The surface that this minibinder covered was built mostly from strands and their connecting loops, with oily side chains lying among polar and positively charged ones. It belonged to an MmcQ/YjbR family DNA-binding protein from Planctomycetales.

The target's sequence: MARDEIIESKPMLAIRKIALRYPEVDEGSSCVNRAFKARGKSFLFLGGKPDVYTVRLKLADSLPEAESLAQQHPDNYSVGSHGWTLITLPHSKAAPAGLLERWIAESFRLLAPAALVASAPAAEQGSASPKAARKPVRKK

The binder's starting sequence: QNPEYQKVLKKFAKYYKKERNKDGDELIIFKEMMFDDMKEELKKRGFTFTEKDFEEFLKRVDQ

Computed backbone of the complex, before any changes:
């Protein structure tokens, strides 16, 4: 077997750290990539090649953003089947700030079991519930 | 026919056999990742690997 070097750069370690903050996430492998799974459902794949790292995750609401980036930067972004989106970047380059936080959160919401999504971090992060709660209580 | 080509196919056949029973969405992404990885490894060795080649490869492993 040819020697396959797996590289773990600073941007890759940052992505791993984000993924592991989600509830019930296990880190494993899928083929030659690292897979992050919520109760057995993979929502993020991370690959380390010699020159670049790759990130794969599933999008729905953010697909127009991903398609726009793929048109502008086709070497760095690609949209595949069923909303699976690929990011490819050199090890020296972090993905744009905030983009990975949003896209990883979206992939987790799409693929993790609904009970886990509903009962945990999504309800706590930037919830719109204050708007709805304020209206009904105050009026009557 | 080419021993380097066949070594790569045999490697990825093992991966595919482990994963081919996953349910729909996860199998879809696994196949896309595998195609990308196979294409890259074969390109390093001077071979072209197309979607048709990949479909034929999967068909042969599933026989």

All the structures and binding effects that follow were predicted by computer, and none was measured in a laboratory. Each candidate was made by changing the baseline, the best binder up to that point, and was compared with it.

## Candidate 1

We begin with K to R at position 11 and Y to W at position 15, in the binder's first helix, and E to N at position 32, in its second. K11 had grazed the target's D4, Y15 had rested against its C31 and V32, and E32 had hydrogen-bonded to its S81.

The candidate underperformed in silico. No reliable binding pose emerged, and the three effects could not be separated.

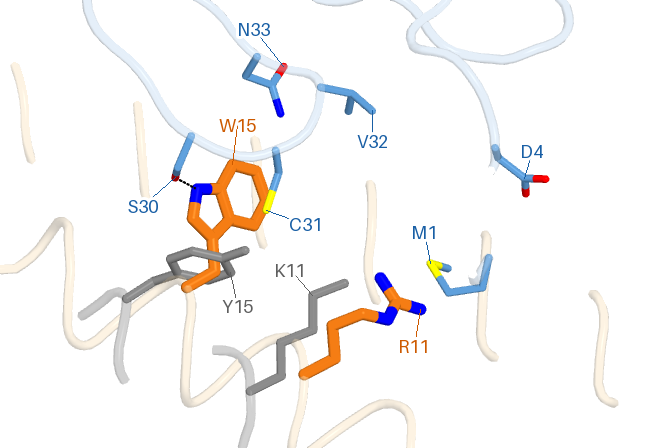
Y to W at position 15 and K to R at position 11 near the target's D4, C31 and V32, with old side chains gray, new ones orange and target residues blue. Throughout, dashed lines are the polar contacts of just the one model drawn; the discussion ignores those that don't recur across predictions.

## Candidate 2

Next came E to K at position 26, in the second helix, where the glutamate had touched and hydrogen-bonded to the target's S42.

This was predicted to diminish binding, and the binder's placement became uncertain. Lysine's side chain cannot accept a hydrogen bond, and it probably brought positive charge too near the target's K41.

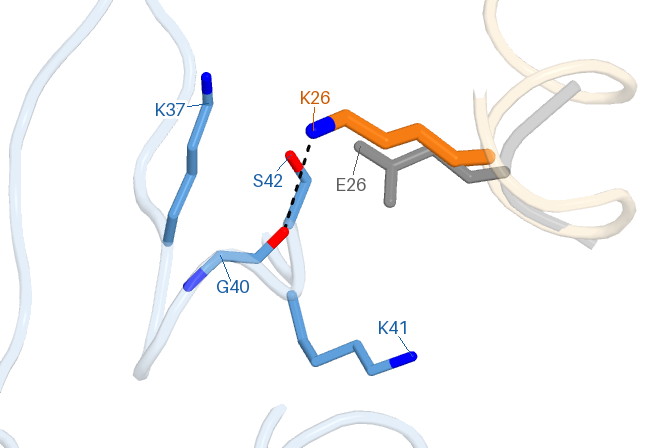
E to K at position 26, with the target's K37, K41 and S42.

## Candidate 3

Three changes fell along the second helix: E to F at position 26, D to G at position 37 and E to R at position 40. E26 had bonded to the target's S42, D37 had touched its V32 and hydrogen-bonded to its N33, and E40 had brushed its K49.

In silico, the combination underperformed and gave no dependable pose. Removing three acids opposite a lysine-rich surface plausibly cost both hydrogen bonds and electrostatic attraction.

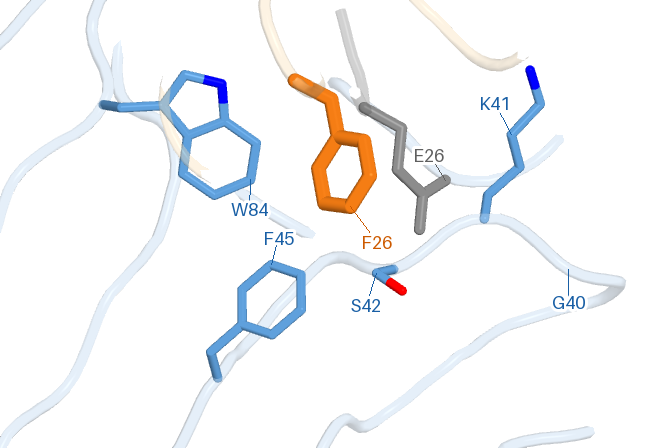
E to F at position 26, with the target's K41, S42 and F45.

## Candidate 4

This candidate combined K to E at position 17, N to D at position 21 and E to K at position 32. K17, in the first helix, and N21, in the following loop, had made no lasting target contact. E32 had bonded to the target's S81.

It outperformed the starting design in silico and became the baseline. E17 and D21 still made no steady contact, and K32 only skimmed the target's R56. The bond to S81 was apparently dispensable, but the contacts did not explain the gain.

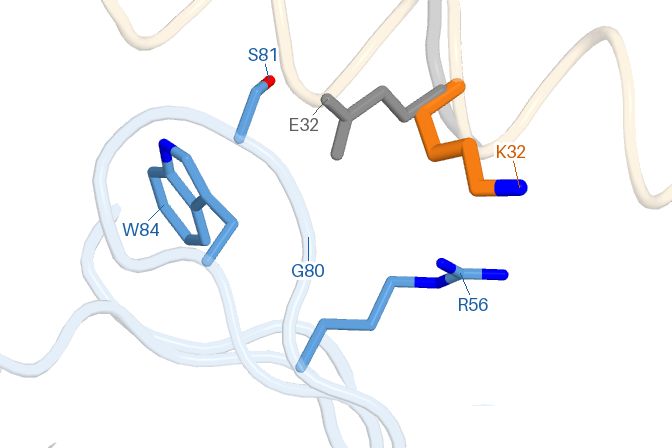
E to K at position 32, with the target's R56 and S81.

## Candidate 5

Here we had Q to N at position 1, I to A at position 29 and D to Y at position 37. Q1, at the chain's tip, had no steady partner. In the second helix, I29 had leaned on the target's F45, R56 and W84, and D37 had engaged its V32 and N33.

Together these were predicted to diminish binding. A29 kept only W84, while Y37 spread across the target's C31, V32, N33 and K49, retaining the hydrogen bond to N33. The binder's D25 gained a backbone hydrogen bond to the target's W84, and its F30 reached the target's S30. These additions evidently did not offset some other cost, perhaps the lost charge at position 37.

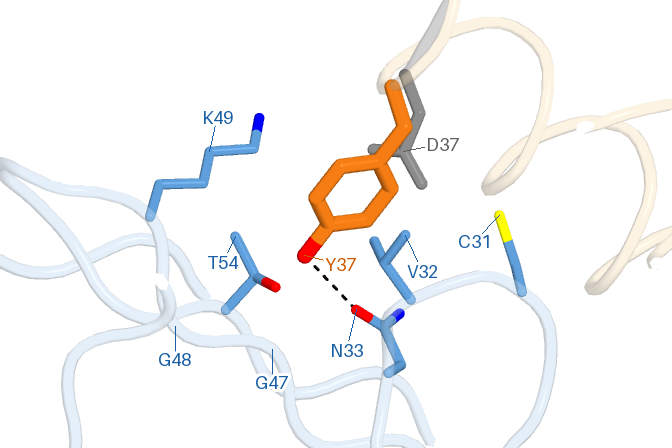
D to Y at position 37, with the target's C31, V32, N33 and K49.

## Candidate 6

Two leucines came next: Y to L at position 15 and I to L at position 29. Y15 had covered the target's C31 and V32, and I29 had met its F45, R56 and W84.

The pair underperformed badly in silico, with no trustworthy pose. Both sites stayed hydrophobic, so shape may have mattered at either one.

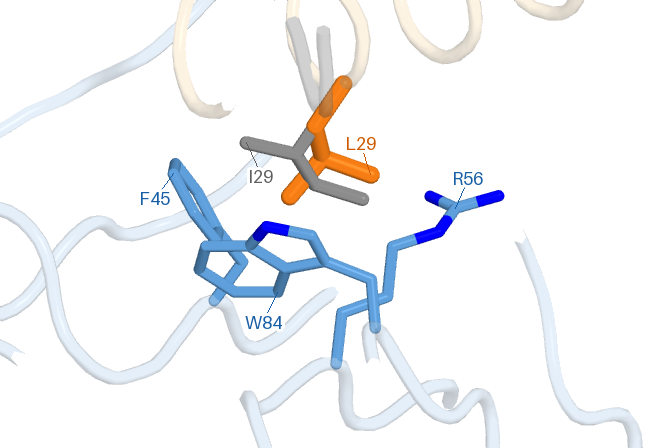
I to L at position 29, with the target's F45, R56 and W84.

## Candidate 7

The second helix received D to N at position 25, F to M at position 30 and E to Q at position 40. D25 had touched the target's W84 and formed a salt bridge with its K58. F30 had lain against the target's C31, and in this baseline E40 had paired with its K49.

The changes were predicted to diminish binding sharply, and no clear pose was found. Neutral amides cannot form salt bridges, a likely cost, though losing the aromatic ring may also have contributed.

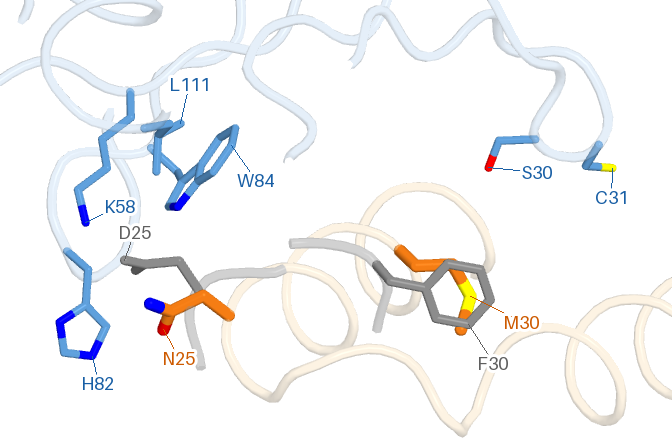
D to N at position 25 and F to M at position 30, with the target's C31, K58 and W84.

## Candidate 8

E to F at position 26 was now tried alone. The glutamate had hydrogen-bonded to the target's S42.

In silico this underperformed by a wide margin, leaving the pose unresolved. Neither lysine nor phenylalanine had substituted well, suggesting that the site favored an acidic hydrogen-bond acceptor.

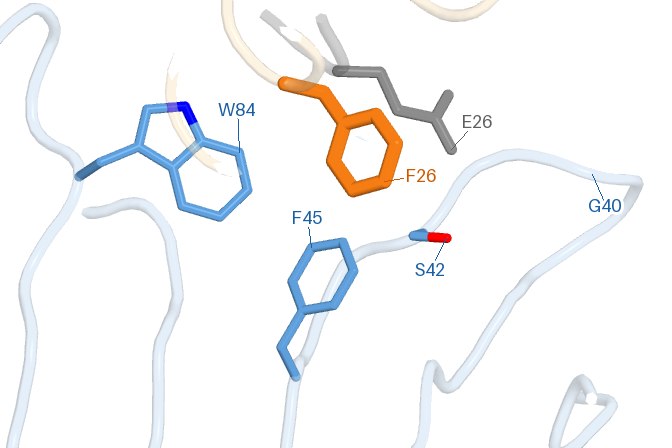
E to F at position 26, with the target's G40, S42 and F45.

## Candidate 9

This set comprised K to A at position 11, K to L at position 32 and E to K at position 40. The binder's K11 and K32 had only grazed the target's V32 and R56, respectively, while E40 had made a salt bridge with its K49.

The candidate greatly underperformed in silico and could not be placed reliably. The charge reversal opposite K49 was the likeliest cause, although it was not tested alone.

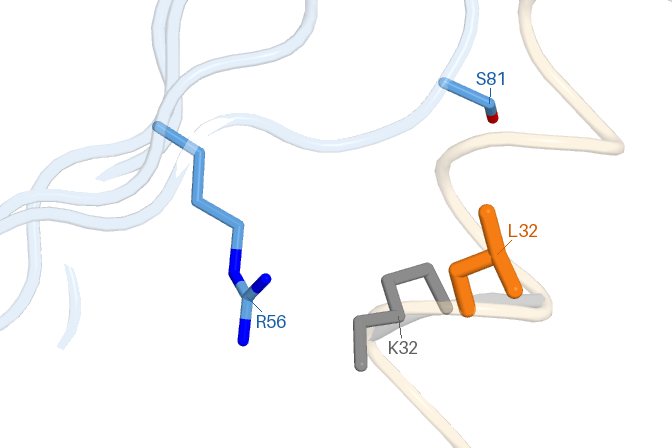
K to L at position 32, laid onto the earlier design's pose, with the target's R56 and S81.

## Candidate 10

We turn to D to M at position 37. The aspartate had nestled against the target's V32 while hydrogen-bonding to its N33.

That one change was predicted to diminish binding greatly, and no convincing pose remained. Methionine is oily enough for a valine neighbor, but probably could not replace the short, charged group facing N33.

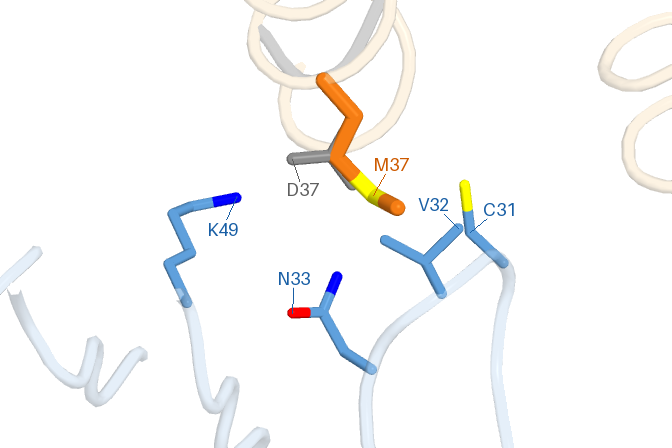
D to M at position 37, laid onto the earlier design's pose, with the target's V32 and N33.

## Candidate 11

I to A at position 29 returned, this time by itself. The isoleucine had contacted the target's F45, R56 and W84.

It was predicted to boost binding and was carried forward. A29 touched only W84, but the binder's D25 gained a backbone hydrogen bond to that tryptophan, and its M33 reached the target's S30. A smaller side chain probably let the helix settle closer. In hindsight, the tyrosine at position 37 was the likely liability in candidate 5.

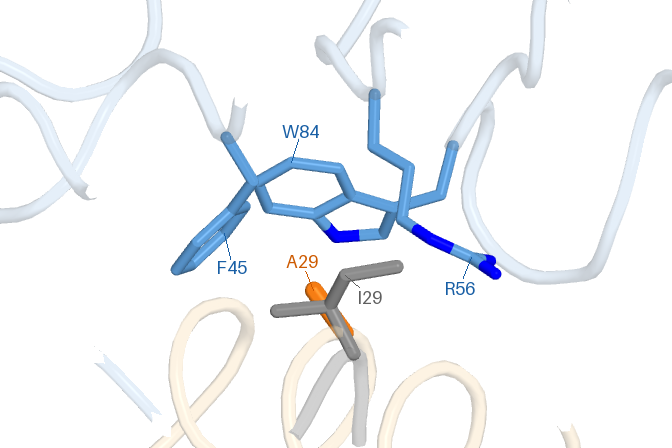
I to A at position 29, with the target's F45, R56 and W84.

## Candidate 12

Then came A to G at position 29 and R to K at position 60. A29 had rested on the target's W84, while R60, in the third helix, had no steady target contact.

The pair outperformed the baseline in silico and replaced it. G29 lightly touched the target's F45 and W84, and K60 remained uninvolved. The binder's E19 gained a hydrogen bond to the target's S30 and its E26 met the target's K41, while its D25 lost touch with the target's L111. Glycine usually destabilizes helices, but a closer approach may have compensated, though its effect was not isolated.

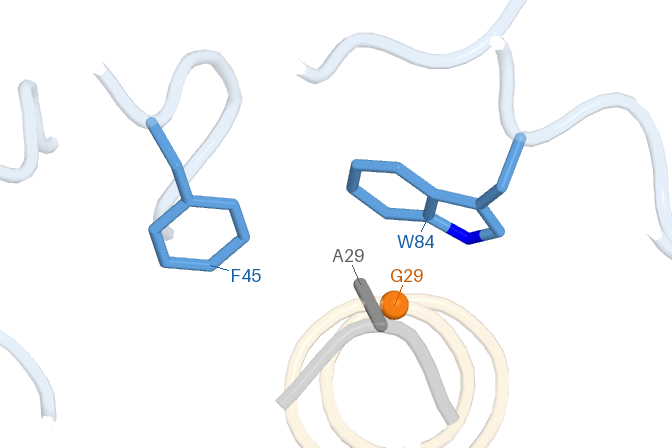
A to G at position 29, with the target's F45 and W84.

## Candidate 13

Consider F to Y at position 30 with M to K at position 34, both in the second helix. F30 had lain on the target's S30 and C31, and M34 on its C31.

In silico, the result underperformed severely. The binder shifted, with Y30 moving onto the target's F45 and K34 scarcely reaching S30 and C31. The binder's Y15 lost the target's V32, and its E19 and M33 lost S30. Adding a hydroxyl and a charge probably disrupted the oily cluster around C31.

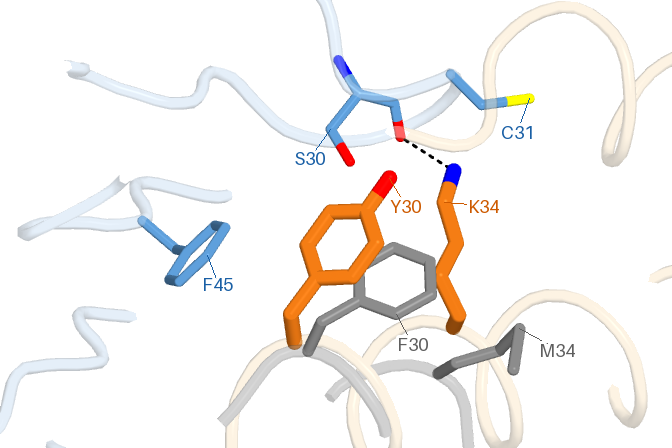
F to Y at position 30 and M to K at position 34, with the target's S30, C31 and F45.

## Candidate 14

This candidate paired E to R at position 19, in the first helix, with E to Q at position 26. E19 had hydrogen-bonded to the target's S30. E26 had touched its K41 and bonded to both the side chain and backbone of its S42.

These changes were predicted to diminish binding markedly, with no settled pose. Glutamine can still form hydrogen bonds, so charge may have mattered at position 26, but the reversal at position 19 could also have been responsible.

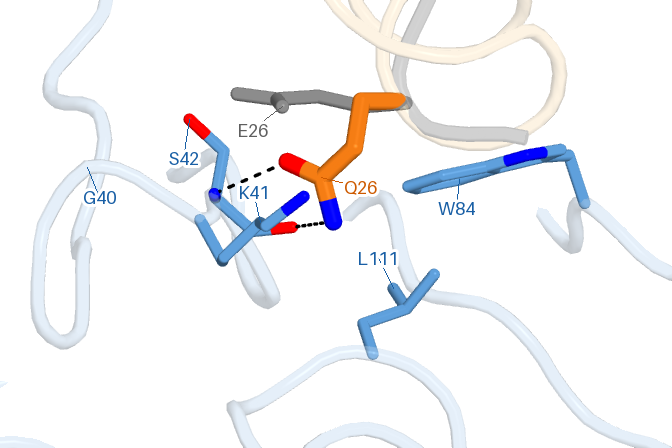
E to Q at position 26, with the target's G40, K41 and S42.

## Candidate 15

Next was F to K at position 12, in the first helix, where the ring had pressed against the target's C31 and V32.

The lysine version underperformed heavily in silico. K12 made only glancing contact with those residues. The binder's Y15, E19 and M34 also lost their respective contacts with the target's V32, S30 and C31, suggesting that the ring had supported the whole cluster.

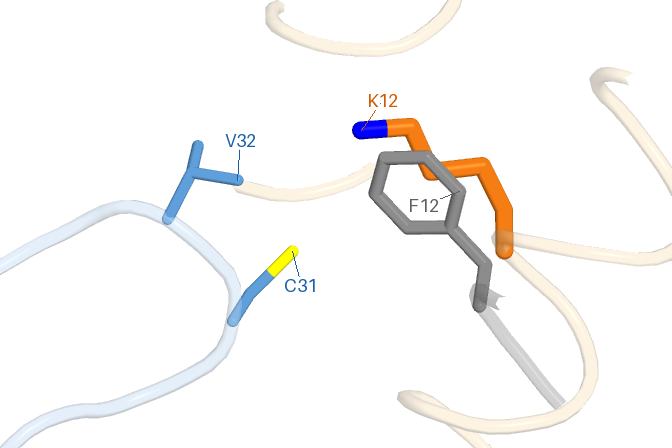
F to K at position 12, with the target's C31 and V32.

## Candidate 16

Here D to L at position 23 accompanied D to M at position 37. D23, in the loop before the second helix, had formed a salt bridge with the target's K41. D37 had touched its C31 and V32 and bonded to its N33.

The two were predicted to diminish binding steeply and yielded no credible pose. Methionine had already fared poorly alone, so the cost of losing the salt bridge remained unknown.

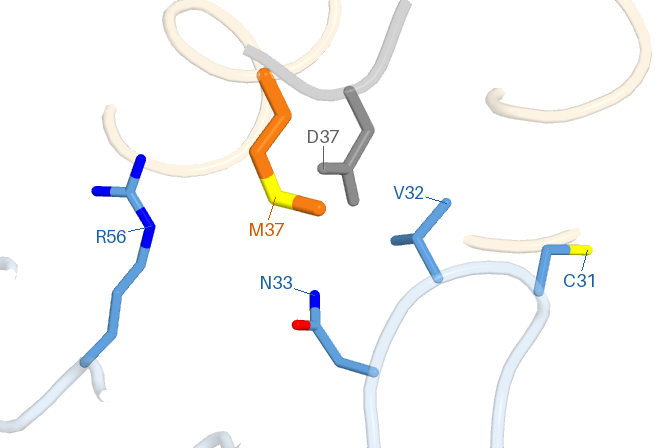
D to M at position 37, with the target's C31, V32 and N33.

## The overall best

Candidate 12 finished on top, far outperforming the start in silico, with a confidently predicted interface. It carried K to E at position 17, N to D at position 21, I to G at position 29, E to K at position 32 and R to K at position 60.

Its sequence: QNPEYQKVLKKFAKYYEKERDKDGDELIGFKKMMFDDMKEELKKRGFTFTEKDFEEFLKKVDQ

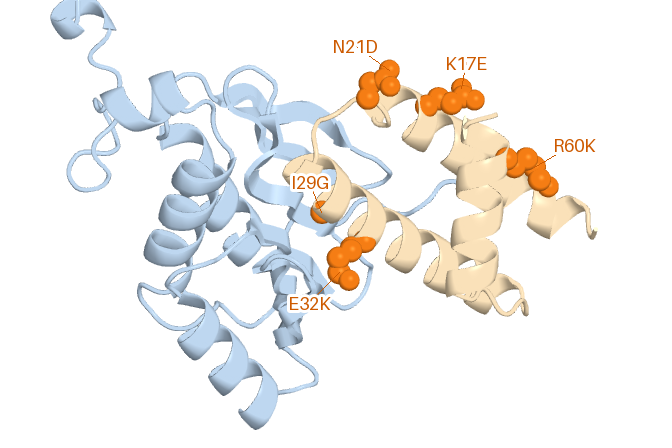
The whole final complex, with the target pale blue, the binder pale orange and side chains differing from the start as orange spheres.

So what did this target want? The predictions favored an oily cluster around its C31 and V32, formed by the binder's F12, Y15, F30 and M34, with M33 nearby against the target's F45. They also favored very little side chain at position 29, opposite the target's W84.

Around that core, they favored acids. The best evidence was for the binder's E26 at the target's S42 and its D37 at the target's N33. The binder's D23, D25, D36 and E40 paired with the target's K41, K58, R56 and K49, respectively, and its E19 bonded to the target's S30, though none of these was tested alone.

The things to avoid, by these predictions, were charge within the oily cluster, bulk at position 29, and neutral or positive replacements for the interface acids.